Target, the SagB-type dehydrogenase domain-containing protein from Bacteria: MYPLQLYLVVGTVQDLTPGVYGYHPDRHHLVLIQRSDRRNLLASAAFGQDWLANAAAIVVFAADYNRTTRKYGESGKRYVHMKAGHAGQNLFLQAGALDLITVIVGDFDDEEIANVLGLPVQEQSLILMPIGRKQ
Starting antibody Fv, HC then LC, each chain numbered sequentially: VH: DVQLQESGPSLVKPSQTLSLTCSVTGDSVTSRTWSWIRKFPGNRLEYMGFVARSGRIMYNPSLKSRISITRDTSKNQYYLDLNSVTTEDTATYYCANTNNGYWGQGTLVTVSA VL: DIVLTQSPATLSVTPGNSVSLSCRASQSVDIALHWYQQKSHESPRLLIKYADQLLSGIPSRFSGSGSGTDFTLSINSVETEDFGMYFCQQRLSNIPTFGGGTKLEIK

Predicted complex (target, then binder):
């Protein structure tokens, strides 16, 4: 079972309407969840980190811990956290290969993030990764 | 099922430190953003500061030289310390999670000689 | 600081009639505007989050609208239990701020 769910908060991406999208890996497509640019709300939820509001897009890694803790108990949380770390590093490497910049943001108000994204109650955000161009 | 209960003195003398405790039940003190809010006579509400799940703390700039918010995971409590109080600090103090609308019942603290 | 100005300060209404309460922000708060009710001797009760999202357990006669700087709380067919204070709160800035409140009272 794969515990992560990916969301994309779109601001200024060519040919993609601003909004919050869910990523569906089965067919590599995005499903619109929330209309409008929510980068300012996300920056506020990350305690006023303005560069989130200025990123072209923000990738959000969320998890449903119950999918993993049901199988592994408390060790399931450790597994989820390791998977989030692996996914974040993969995104960091991919961004670098595309001459893009990203960072890992782990300090935020989890409940505000869930509200901004419209997350299901069982999902919890783990990592935000703003994506932008090199200067 | 999250419940918050304030406790502490109802009377504090000027220049002393006001210290309040919030006891949290139905959730962990490390699982949410917890805040202190006060209501002055005349119904004005002031958000004093918070401690986030991550441990990040932010204070209202008007109070930042006098305010301290801390938490104790073993007791499932978080605390307010407000130094150098004056009569203008007389208010009803609430512990709260405003993201989801959980509030304690409030405790009136009077600052008087 | 983002200042929230609520109007009117007091609103007298006969039960069964509808009302609208205004909250205006000194600068844009996007949709990060929330509404509370507080009755005498009670703690604040969150009614609406993010401008228009009604909390579970709140009667459907309550609704919210607005974005940016101008926000409205509407109560269709006011009931006697609705009288009390109403506050708006913004949570876009690092430290949230509250409006001065509107007192809803029986006419």
């Amino acid at each position: 079972m794969y515990p992560l769910q990916l969301y994309l908060v779109v601001g200024t991406v060519q040919d993609l309407t601003p909004g919050v999208y869910g990523y569906h890996p089965d067919r590599h497509h995005l499903v619109l969840i929330q209309r409008s640019d929510r980068r300012n709300l996300l920056a506020s939820a990350a305690f006023g980190q303005d560069w989130l509001a200025n990123a072209a897009a923000i990738v959000v890694f969320a998890a449903d811990y119950n999918r993993t803790t049901r199988k592994y108990g408390e060790s399931g949380k450790r597994y989820v956290h390791m998977k989030a770390g692996h996914a974040g590093q993969n995104l960091f490497l991919q961004a670098g290969a595309l001459d893009l910049i990203t960072v890992i943001v782990g300090d935020f108000d989890d409940e505000e993030i869930a509200n901004v994204l419209g997350l299901p109650v069982q999902e919890q955000s783990l990592i935000l990764m703003p994506i932008g161009r090199k200067q | 099922d999250v419940q918050l209960q304030e406790s502490g003195p109802s009377l504090v003398k000027p220049s002393q430190t006001l210290s309040l405790t919030c006891s949290v039940t139905g959730d962990s003190v490390t699982s949410r953003t917890w805040s202190w809010i006060r209501k002055f006579p005349g119904n004005r509400l002031e958000y004093m500061g918070f401690v986030a799940r991550s441990g990040r703390i932010m204070y209202n700039p008007s109070l930042k030289s006098r305010i301290s918010i801390t938490r104790d995971t073993s007791k499932n409590q978080y605390y307010l310390d407000l130094n150098s109080v004056t009569t203008e600090d007389t208010a009803t103090y609430y512990c709260a999670n405003t993201n989801n609308g959980y509030w304690g019942q409030g405790t009136l603290v009077t600052v008087s000689a | 600081d983002i200042v929230l100005t609520q109007s009117p300060a007091t609103l007298s209404v006969t039960p069964g009639n509808s009302v609208s309460l205004s909250c205006r922000a000194s600068q844009s708060v996007d949709i990060a505007l929330h509404w509370y009710q507080q009755k005498s001797h009670e703690s604040p009760r969150l009614l609406i989050k993010y401008a228009d999202q009604l909390l579970s357990g709140i009667p459907s006669r309550f609704s919210g609208s607005g974005s940016g700087t101008d926000f409205t709380l509407s109560i269709n067919s006011v009931e006697t239990e609705d009288f009390g204070m109403y506050f708006c709160q913004q949570r876009l800035s690092n430290i949230p701020t509250f409006g001065g409140g509107t007192k809803l009272e029986i006419k």

The structures and effects described here are all computed, expected by a structure prediction model rather than measured, and real binding may differ.

## HC T33S

What happens when Thr33, in the first CDR of HC, is trimmed to Ser? In the starting design, which is the first parent sequence, Thr33 hydrogen-bonds to the target's Asp109, a loop residue in an acidic stretch.

Predicted affinity rises, and this design becomes the parent sequence. Ser33 keeps the bond to Asp109, and its backbone adds one to the target's Glu111. Ser has the same hydroxyl as Thr without the extra methyl, so the likely gain is a closer approach to the acidic stretch.

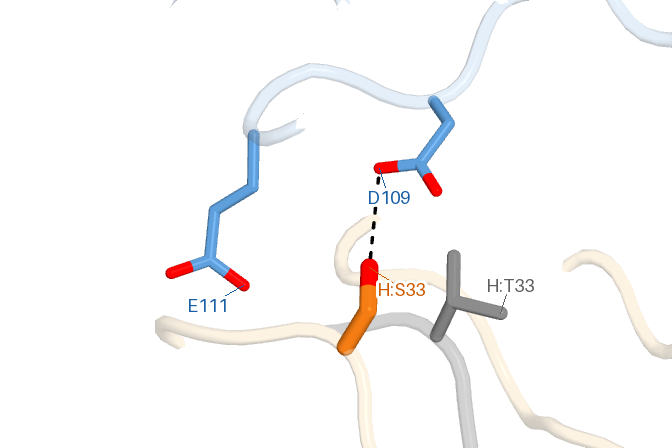
HC T33S beside the target's Asp109 and Glu111, with the old side chain in gray, the new one in orange and the target's residues in blue. Each close-up shows one of several predicted models, with close polar atoms joined by dashes; only those that persist from model to model count as bonds in the text.

## HC R32G/F50G

How much do two large HC side chains matter? This design replaces both with Gly. Arg32, in CDR-H1, packs against the target's Glu111 and forms a salt bridge with it. Phe50, in CDR-H2, packs on the target's Phe47.

Predicted affinity falls, so the parent sequence stays. Gly32 has only slight contact with Glu111, Gly50 has no lasting contact, and HC Asn99 loses its hydrogen bond to the target's Glu112. Gly offers neither charge nor bulk, which probably explains the drop, but the pair does not show which loss counts for more.

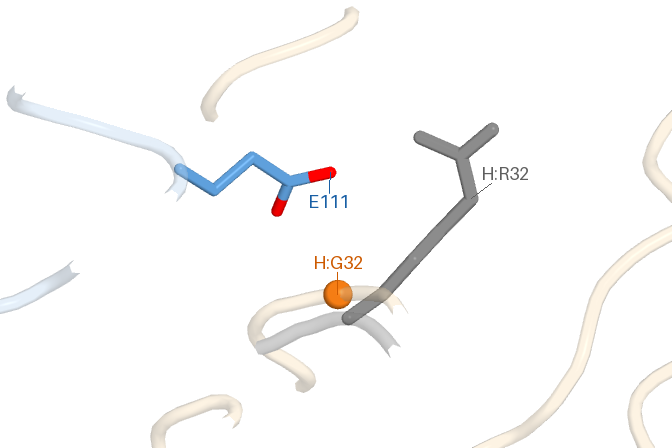
HC R32G beside the target's Glu111.

## HC S33G/LC L92I

Can Ser33 lose its side chain while Leu92, in CDR-L3, changes to its isomer Ile? In the parent sequence, Ser33 hydrogen-bonds to the target's Asp109 and, through its backbone, to Glu111. The backbone of Leu92 bonds to the target's Ser44.

Predicted affinity holds about level, and the parent sequence is kept. Gly33 retains the backbone bond to Glu111 but not the one to Asp109. Ile92 keeps its backbone bond and now packs on the target's Asn40, Leu41 and Ser44. HC Phe50 also shifts its packing from Phe47 to Asp109. Perhaps the new packing offsets the lost hydroxyl, though the two edits cannot be separated.

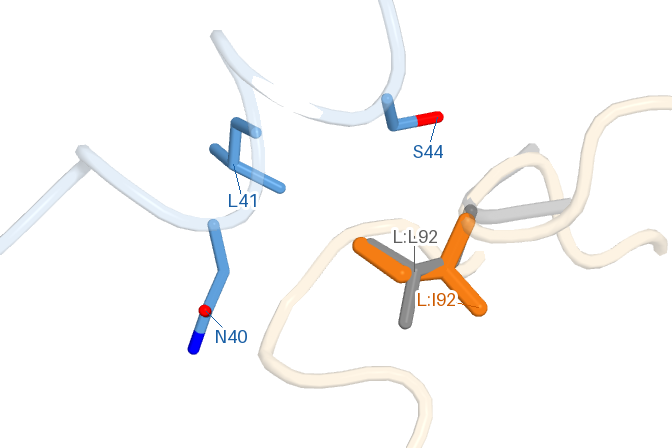
LC L92I beside the target's Asn40, Leu41 and Ser44.

## LC Y50W/N94V

What do a larger aromatic ring and a greasier side chain do on LC? Tyr50, in CDR-L2, packs on the target's Leu41, Asn115 and Val116 and hydrogen-bonds to Glu112. Asn94, in CDR-L3, bonds to the backbone of the target's Gly48.

This design gains predicted affinity and is the new parent sequence. Trp50 packs on the same three residues and exchanges the Glu112 bond for one to the backbone of Asn115. Val94 packs on the target's Ser44 and Phe47, and its backbone bonds to Ser44. Both edits add nonpolar surface where the target offers Leu41, Val116 and Phe47, a plausible source of the gain, but their shares are unknown.

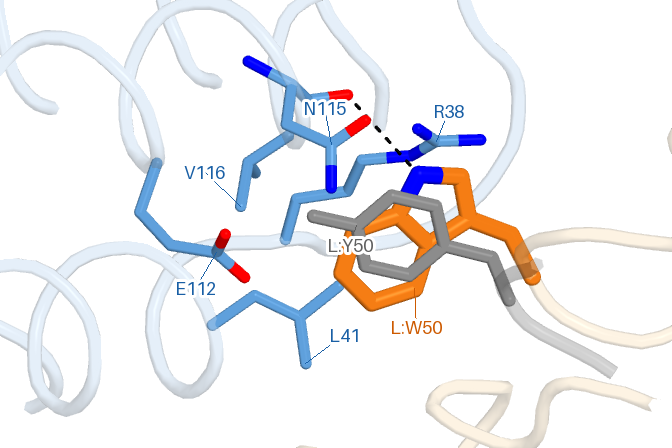
LC Y50W beside the target's Arg38, Leu41, Glu112, Asn115 and Val116.

## LC W50M

Does position 50 of LC need a ring, or will a flexible nonpolar chain serve? Trp50 packs on the target's Leu41, Asn115 and Val116 and hydrogen-bonds to the backbone of Asn115. Here it becomes Met.

Predicted affinity falls, and Trp50 stays in the parent sequence. Met50 makes just passing contact with those residues and with Arg38, and the hydrogen bond is gone. Since this is a single edit, the drop belongs to it: Met is nonpolar but has no broad aromatic face, and that is probably what the site misses.

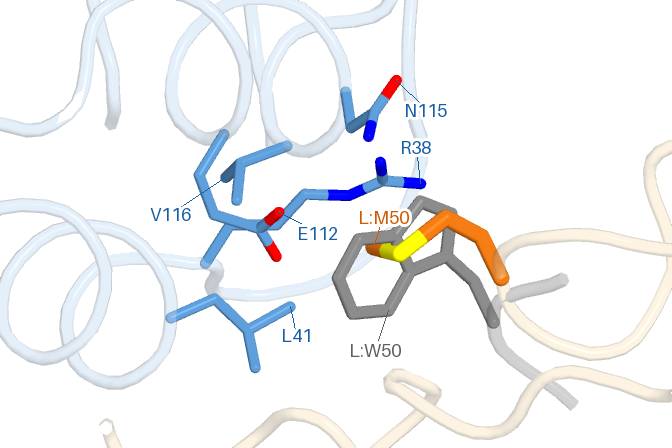
LC W50M beside the target's Arg38, Leu41, Glu112, Asn115 and Val116.

## HC R32K/LC K49H

Can one basic residue stand in for another at two places at once? HC Arg32 packs on the target's Glu111 and forms a salt bridge with it. LC Lys49, a framework residue beside CDR-L2, hydrogen-bonds to the target's Asn115.

There is a large fall in predicted affinity, and the parent sequence is unchanged. Lys32 still packs on Glu111 but without the salt bridge, and His49 has no lasting contact. LC Trp50 also loses its bond to the backbone of Asn115. These losses point the right way but do not clearly account for so large a drop, nor can it be assigned to either edit.

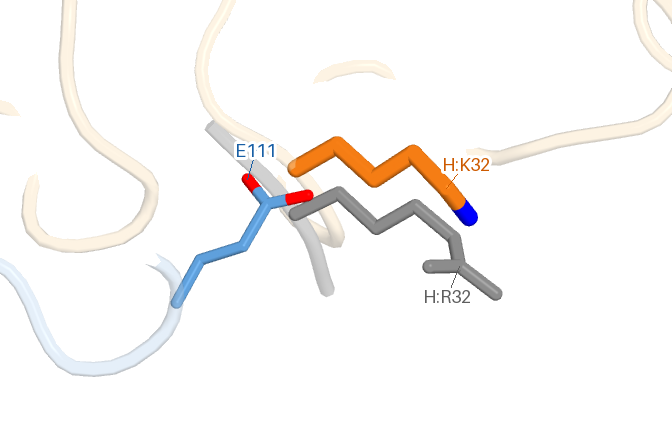
HC R32K beside the target's Glu111.

## HC N100R

Would a positive charge suit HC position 100, in CDR-H3? Asn100 hydrogen-bonds to the target's Glu111, a helix residue that HC Arg32 also engages.

Predicted affinity barely moves, so Asn100 remains in the parent sequence. Arg100 replaces the hydrogen bond with a salt bridge to the same Glu111. One likely reading is that the new charge adds little because Arg32 already pairs with that acid.

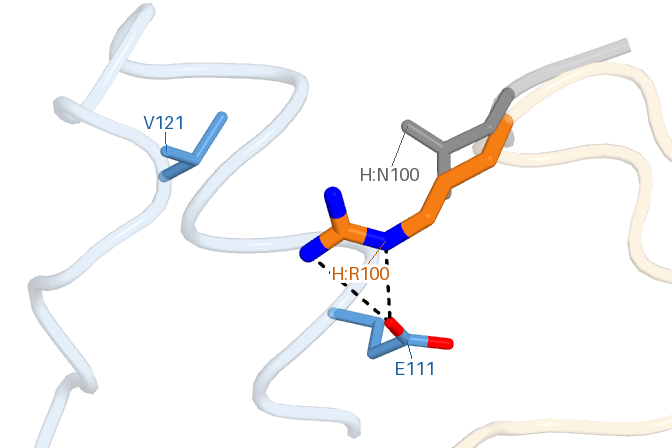
HC N100R beside the target's Glu111 and Val121.

## HC N99S

Is the full length of Asn needed at HC position 99, also in CDR-H3? Asn99 packs on the target's Glu111 and hydrogen-bonds to Glu112. The edit puts the smaller Ser there.

The prediction is much the same as for the parent sequence, which stays in place. Ser99 keeps both contacts. Ser is also a small polar residue able to hydrogen-bond, which probably explains why the exchange is tolerated.

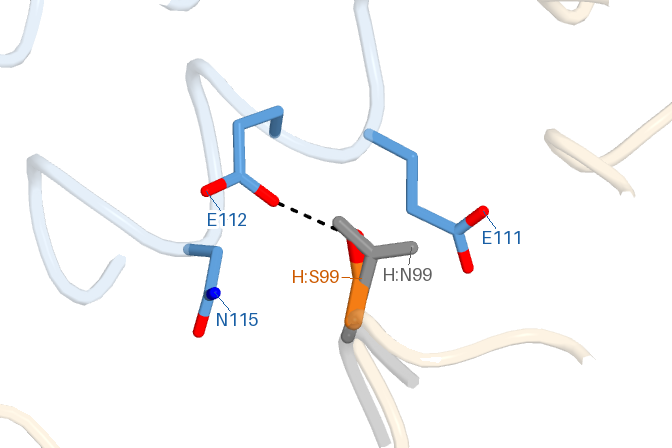
HC N99S beside the target's Glu111, Glu112 and Asn115.

## HC R32Y

What if the charge at HC position 32 gives way to an aromatic ring? Arg32 packs on the target's Glu111 and forms a salt bridge with it, and Tyr cannot replace that charge pair.

Predicted affinity stays about where it was, and Arg32 is retained in the parent sequence. Tyr32 hardly contacts Glu111. Nearby, however, HC Asn99 gains hydrogen bonds to Glu111 and Asn115, while HC Asn100 loses its bond to Glu111. The rearranged polar contacts may make up for the missing salt bridge.

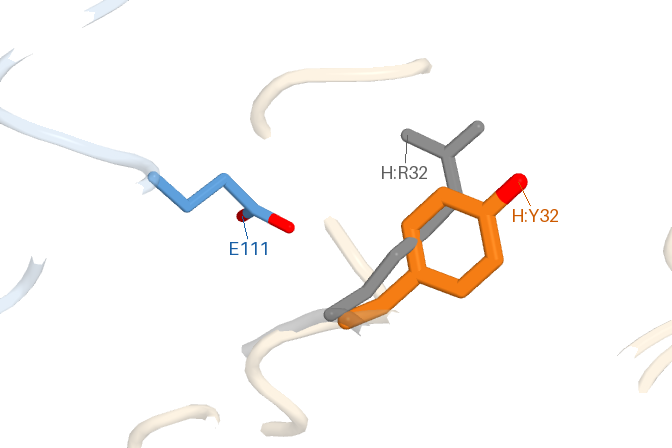
HC R32Y beside the target's Glu111.

## HC R32Y/A52L

Does the Tyr32 edit fare differently alongside a bulkier residue in CDR-H2? Arg32 has its packing and salt bridge with the target's Glu111, and HC Ala52 packs on the target's Phe47 and Asp109. Here Ala52 becomes Leu.

Predicted affinity shows no clear change, and the parent sequence stands. Tyr32 again has little contact with Glu111, and Leu52 packs on the same two residues as Ala52 did. Meanwhile HC Phe50 stops packing on Phe47, and HC Ser33 loses its bond to Asp109. The extra bulk may simply displace contacts that were already useful.

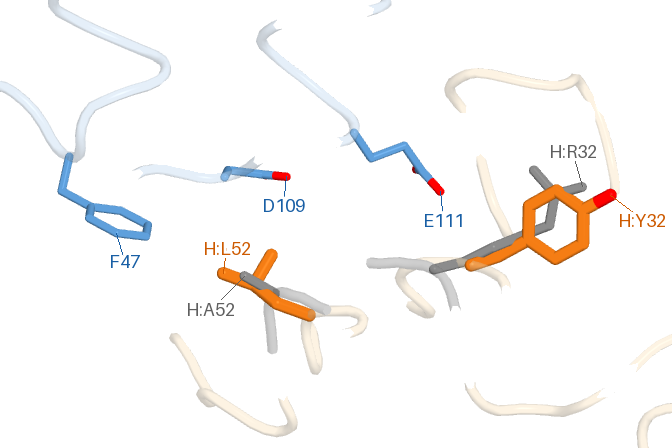
HC R32Y/A52L beside the target's Phe47, Asp109 and Glu111.

## LC D30G

Does the acid at LC position 30, in CDR-L1, do any work? Asp30 has no lasting target contact in the current parent sequence, and the edit removes its side chain.

Predicted affinity is essentially unchanged, so Asp30 stays. Gly30 has no lasting contact either, though neighboring LC Ile31 now packs on the target's Leu41. With no contact to lose, a level result is unsurprising.

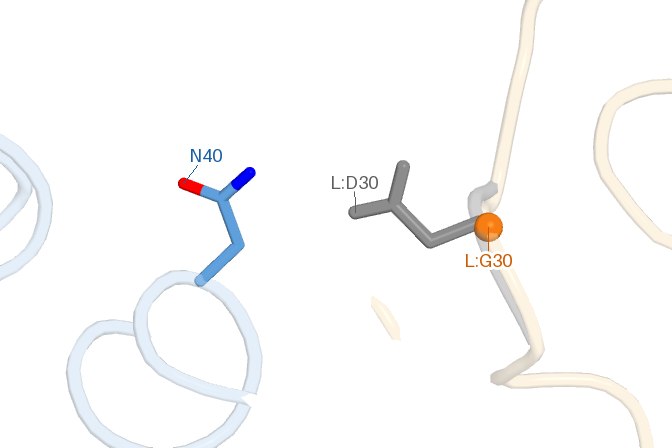
LC D30G beside the target's Asn40.

## HC F50Y

Can the ring at HC position 50 carry a hydroxyl? Phe50 packs on the target's Phe47, a loop residue. Tyr keeps the ring and adds the polar group.

The edit leaves predicted affinity about equal, and Phe50 remains in the parent sequence. Tyr50 still packs on Phe47, but the LC Ser93 and Val94 backbones lose their bonds to the target's Ser44. The preserved aromatic ring is the likely reason the edit is tolerated.

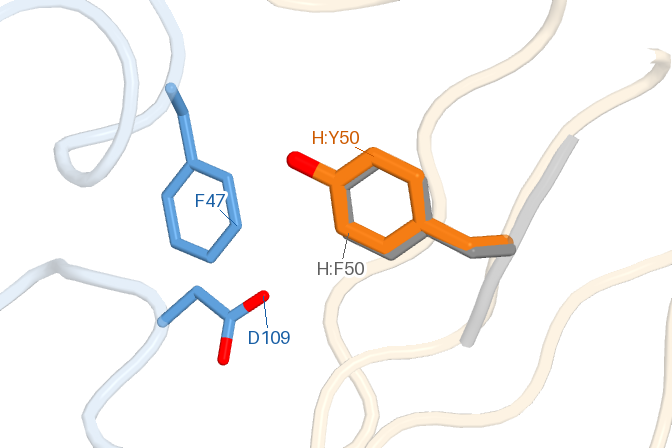
HC F50Y beside the target's Phe47 and Asp109.

## LC K49L

What becomes of the LC framework contact when Lys49 turns nonpolar? Lys49 hydrogen-bonds to the target's Asn115, and Leu cannot do so through its side chain.

Predicted affinity neither rises nor falls appreciably, and Lys49 is kept. Leu49 has no lasting contact, but the HC Asn99 backbone now bonds to Asn115, and LC Ile31 and Ala32 pack on the target's Leu41. These gains may cover the loss, suggesting that the Lys49 bond is dispensable.

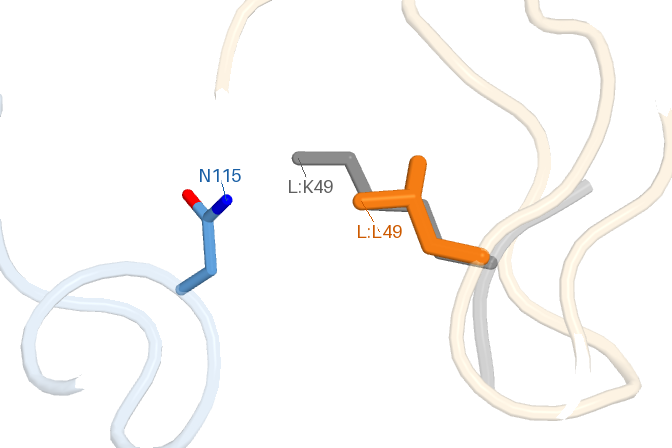
LC K49L beside the target's Asn115.

## LC A32G

Can removing a single methyl group matter? LC Ala32, in CDR-L1, only grazes the target's Leu41, and the edit makes it Gly.

Predicted affinity rises, and this design becomes the parent sequence. Gly32 also just grazes Leu41. LC Leu92 now packs on Leu41, while LC Gln53 loses a hydrogen bond to the target's Gln34. The smaller residue may give Leu92 room to settle, but the contacts explain the gain only thinly.

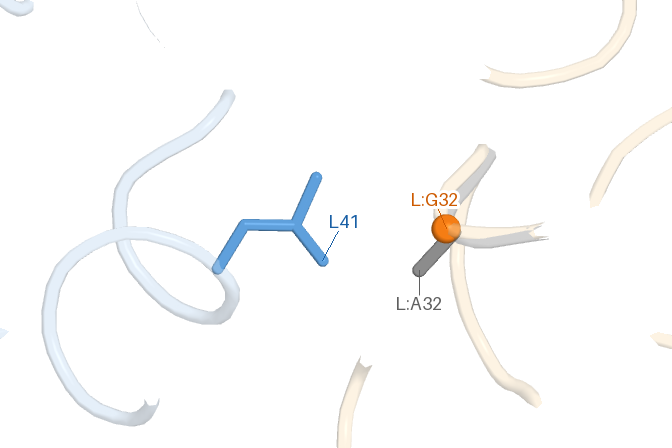
LC A32G beside the target's Leu41.

## HC R53K

Is Arg required at HC position 53, in CDR-H2, or just a positive charge? Arg53 packs on the target's Asp110 and Gln124, forms a salt bridge with Asp110 and hydrogen-bonds to Gln124.

The two score alike in predicted affinity, and Arg53 stays in the parent sequence. Lys53 keeps its packing on Asp110 and its bond to Gln124, but not the salt bridge or the packing on Gln124. Its retained positive charge near an acid probably softens those losses.

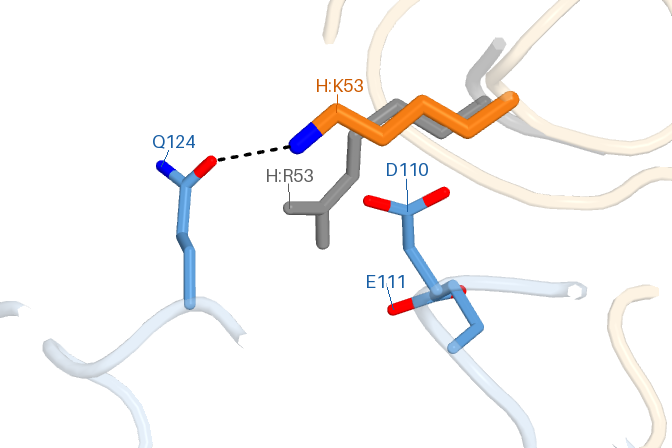
HC R53K beside the target's Asp110, Glu111 and Gln124.

## HC N100R, in the current parent

Does Arg at HC position 100 behave differently now that LC carries Gly32? Asn100 still hydrogen-bonds to the target's Glu111.

Once more there is no clear shift in predicted affinity, and Asn100 is retained. Arg100 forms a salt bridge with Glu111, while HC Ser33 trades its backbone bond to that residue for packing. As before, Arg32 already supplies a positive charge here, so a second may be largely redundant.

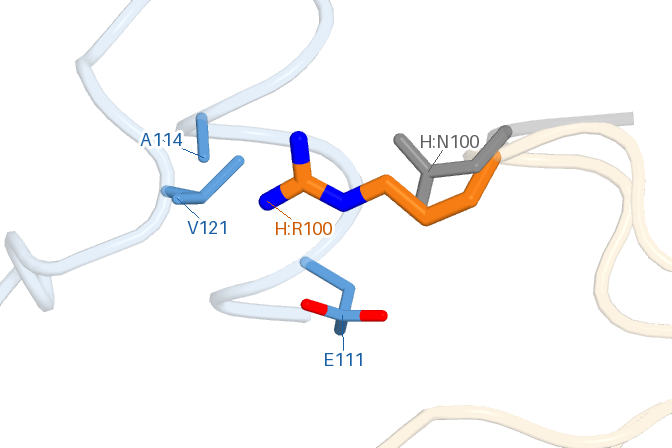
HC N100R beside the target's Glu111, Ala114 and Val121.

## LC D30E

Would a longer acid reach further from LC position 30? In this parent sequence, Asp30 hydrogen-bonds to the target's Asn40, a helix residue. Glu has the same charge and one more carbon.

Predicted affinity remains about level, and the parent sequence keeps Asp30. Glu30 holds the bond to Asn40 and also packs on it, while LC Ile31 packs on the target's Leu41. The added contacts appear too minor to register.

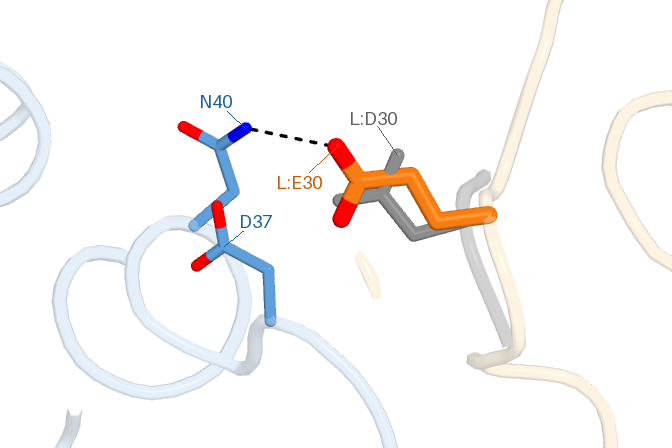
LC D30E beside the target's Asp37 and Asn40.

## What does this target want from a binder?

The best design overall carries HC T33S and LC A32G/Y50W/N94V, and its predicted affinity is far above that of the starting design: VH: DVQLQESGPSLVKPSQTLSLTCSVTGDSVTSRSWSWIRKFPGNRLEYMGFVARSGRIMYNPSLKSRISITRDTSKNQYYLDLNSVTTEDTATYYCANTNNGYWGQGTLVTVSA VL: DIVLTQSPATLSVTPGNSVSLSCRASQSVDIGLHWYQQKSHESPRLLIKWADQLLSGIPSRFSGSGSGTDFTLSINSVETEDFGMYFCQQRLSVIPTFGGGTKLEIK

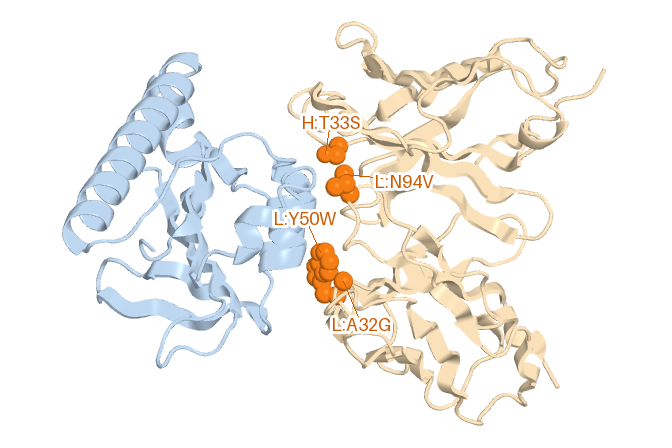
The whole final complex, with the target in pale blue, the binder in pale orange and the side chains that differ from the start as orange spheres.

The predictions favor an HC that answers the target's acidic stretch, Asp107 to Glu112, with positive charge and small polar groups. Arg53 and Arg56 pair with Asp110 and Asp107. Lys is tolerated at 53, while 56 is untested. Ser suits position 33, and Asn99 and Asn100 can give way to Ser and Arg without clear gain. Arg32 pairs with Glu111, yet Tyr does about as well there.

Beside the acids lies a nonpolar area. An aromatic residue at HC position 50 suits Phe47, and either Phe or Tyr will do. On LC, Trp50 covers Leu41 and Val116, and Val94 reaches Phe47, though their gains came together. Gly at LC position 32 is favored for reasons the contacts leave mostly open.

What is best avoided? Met at LC position 50 is the clearest case. Removing both large HC side chains at 32 and 50 is also unfavorable, as is pairing Lys at HC position 32 with His at LC position 49, though neither pair reveals which edit does the harm.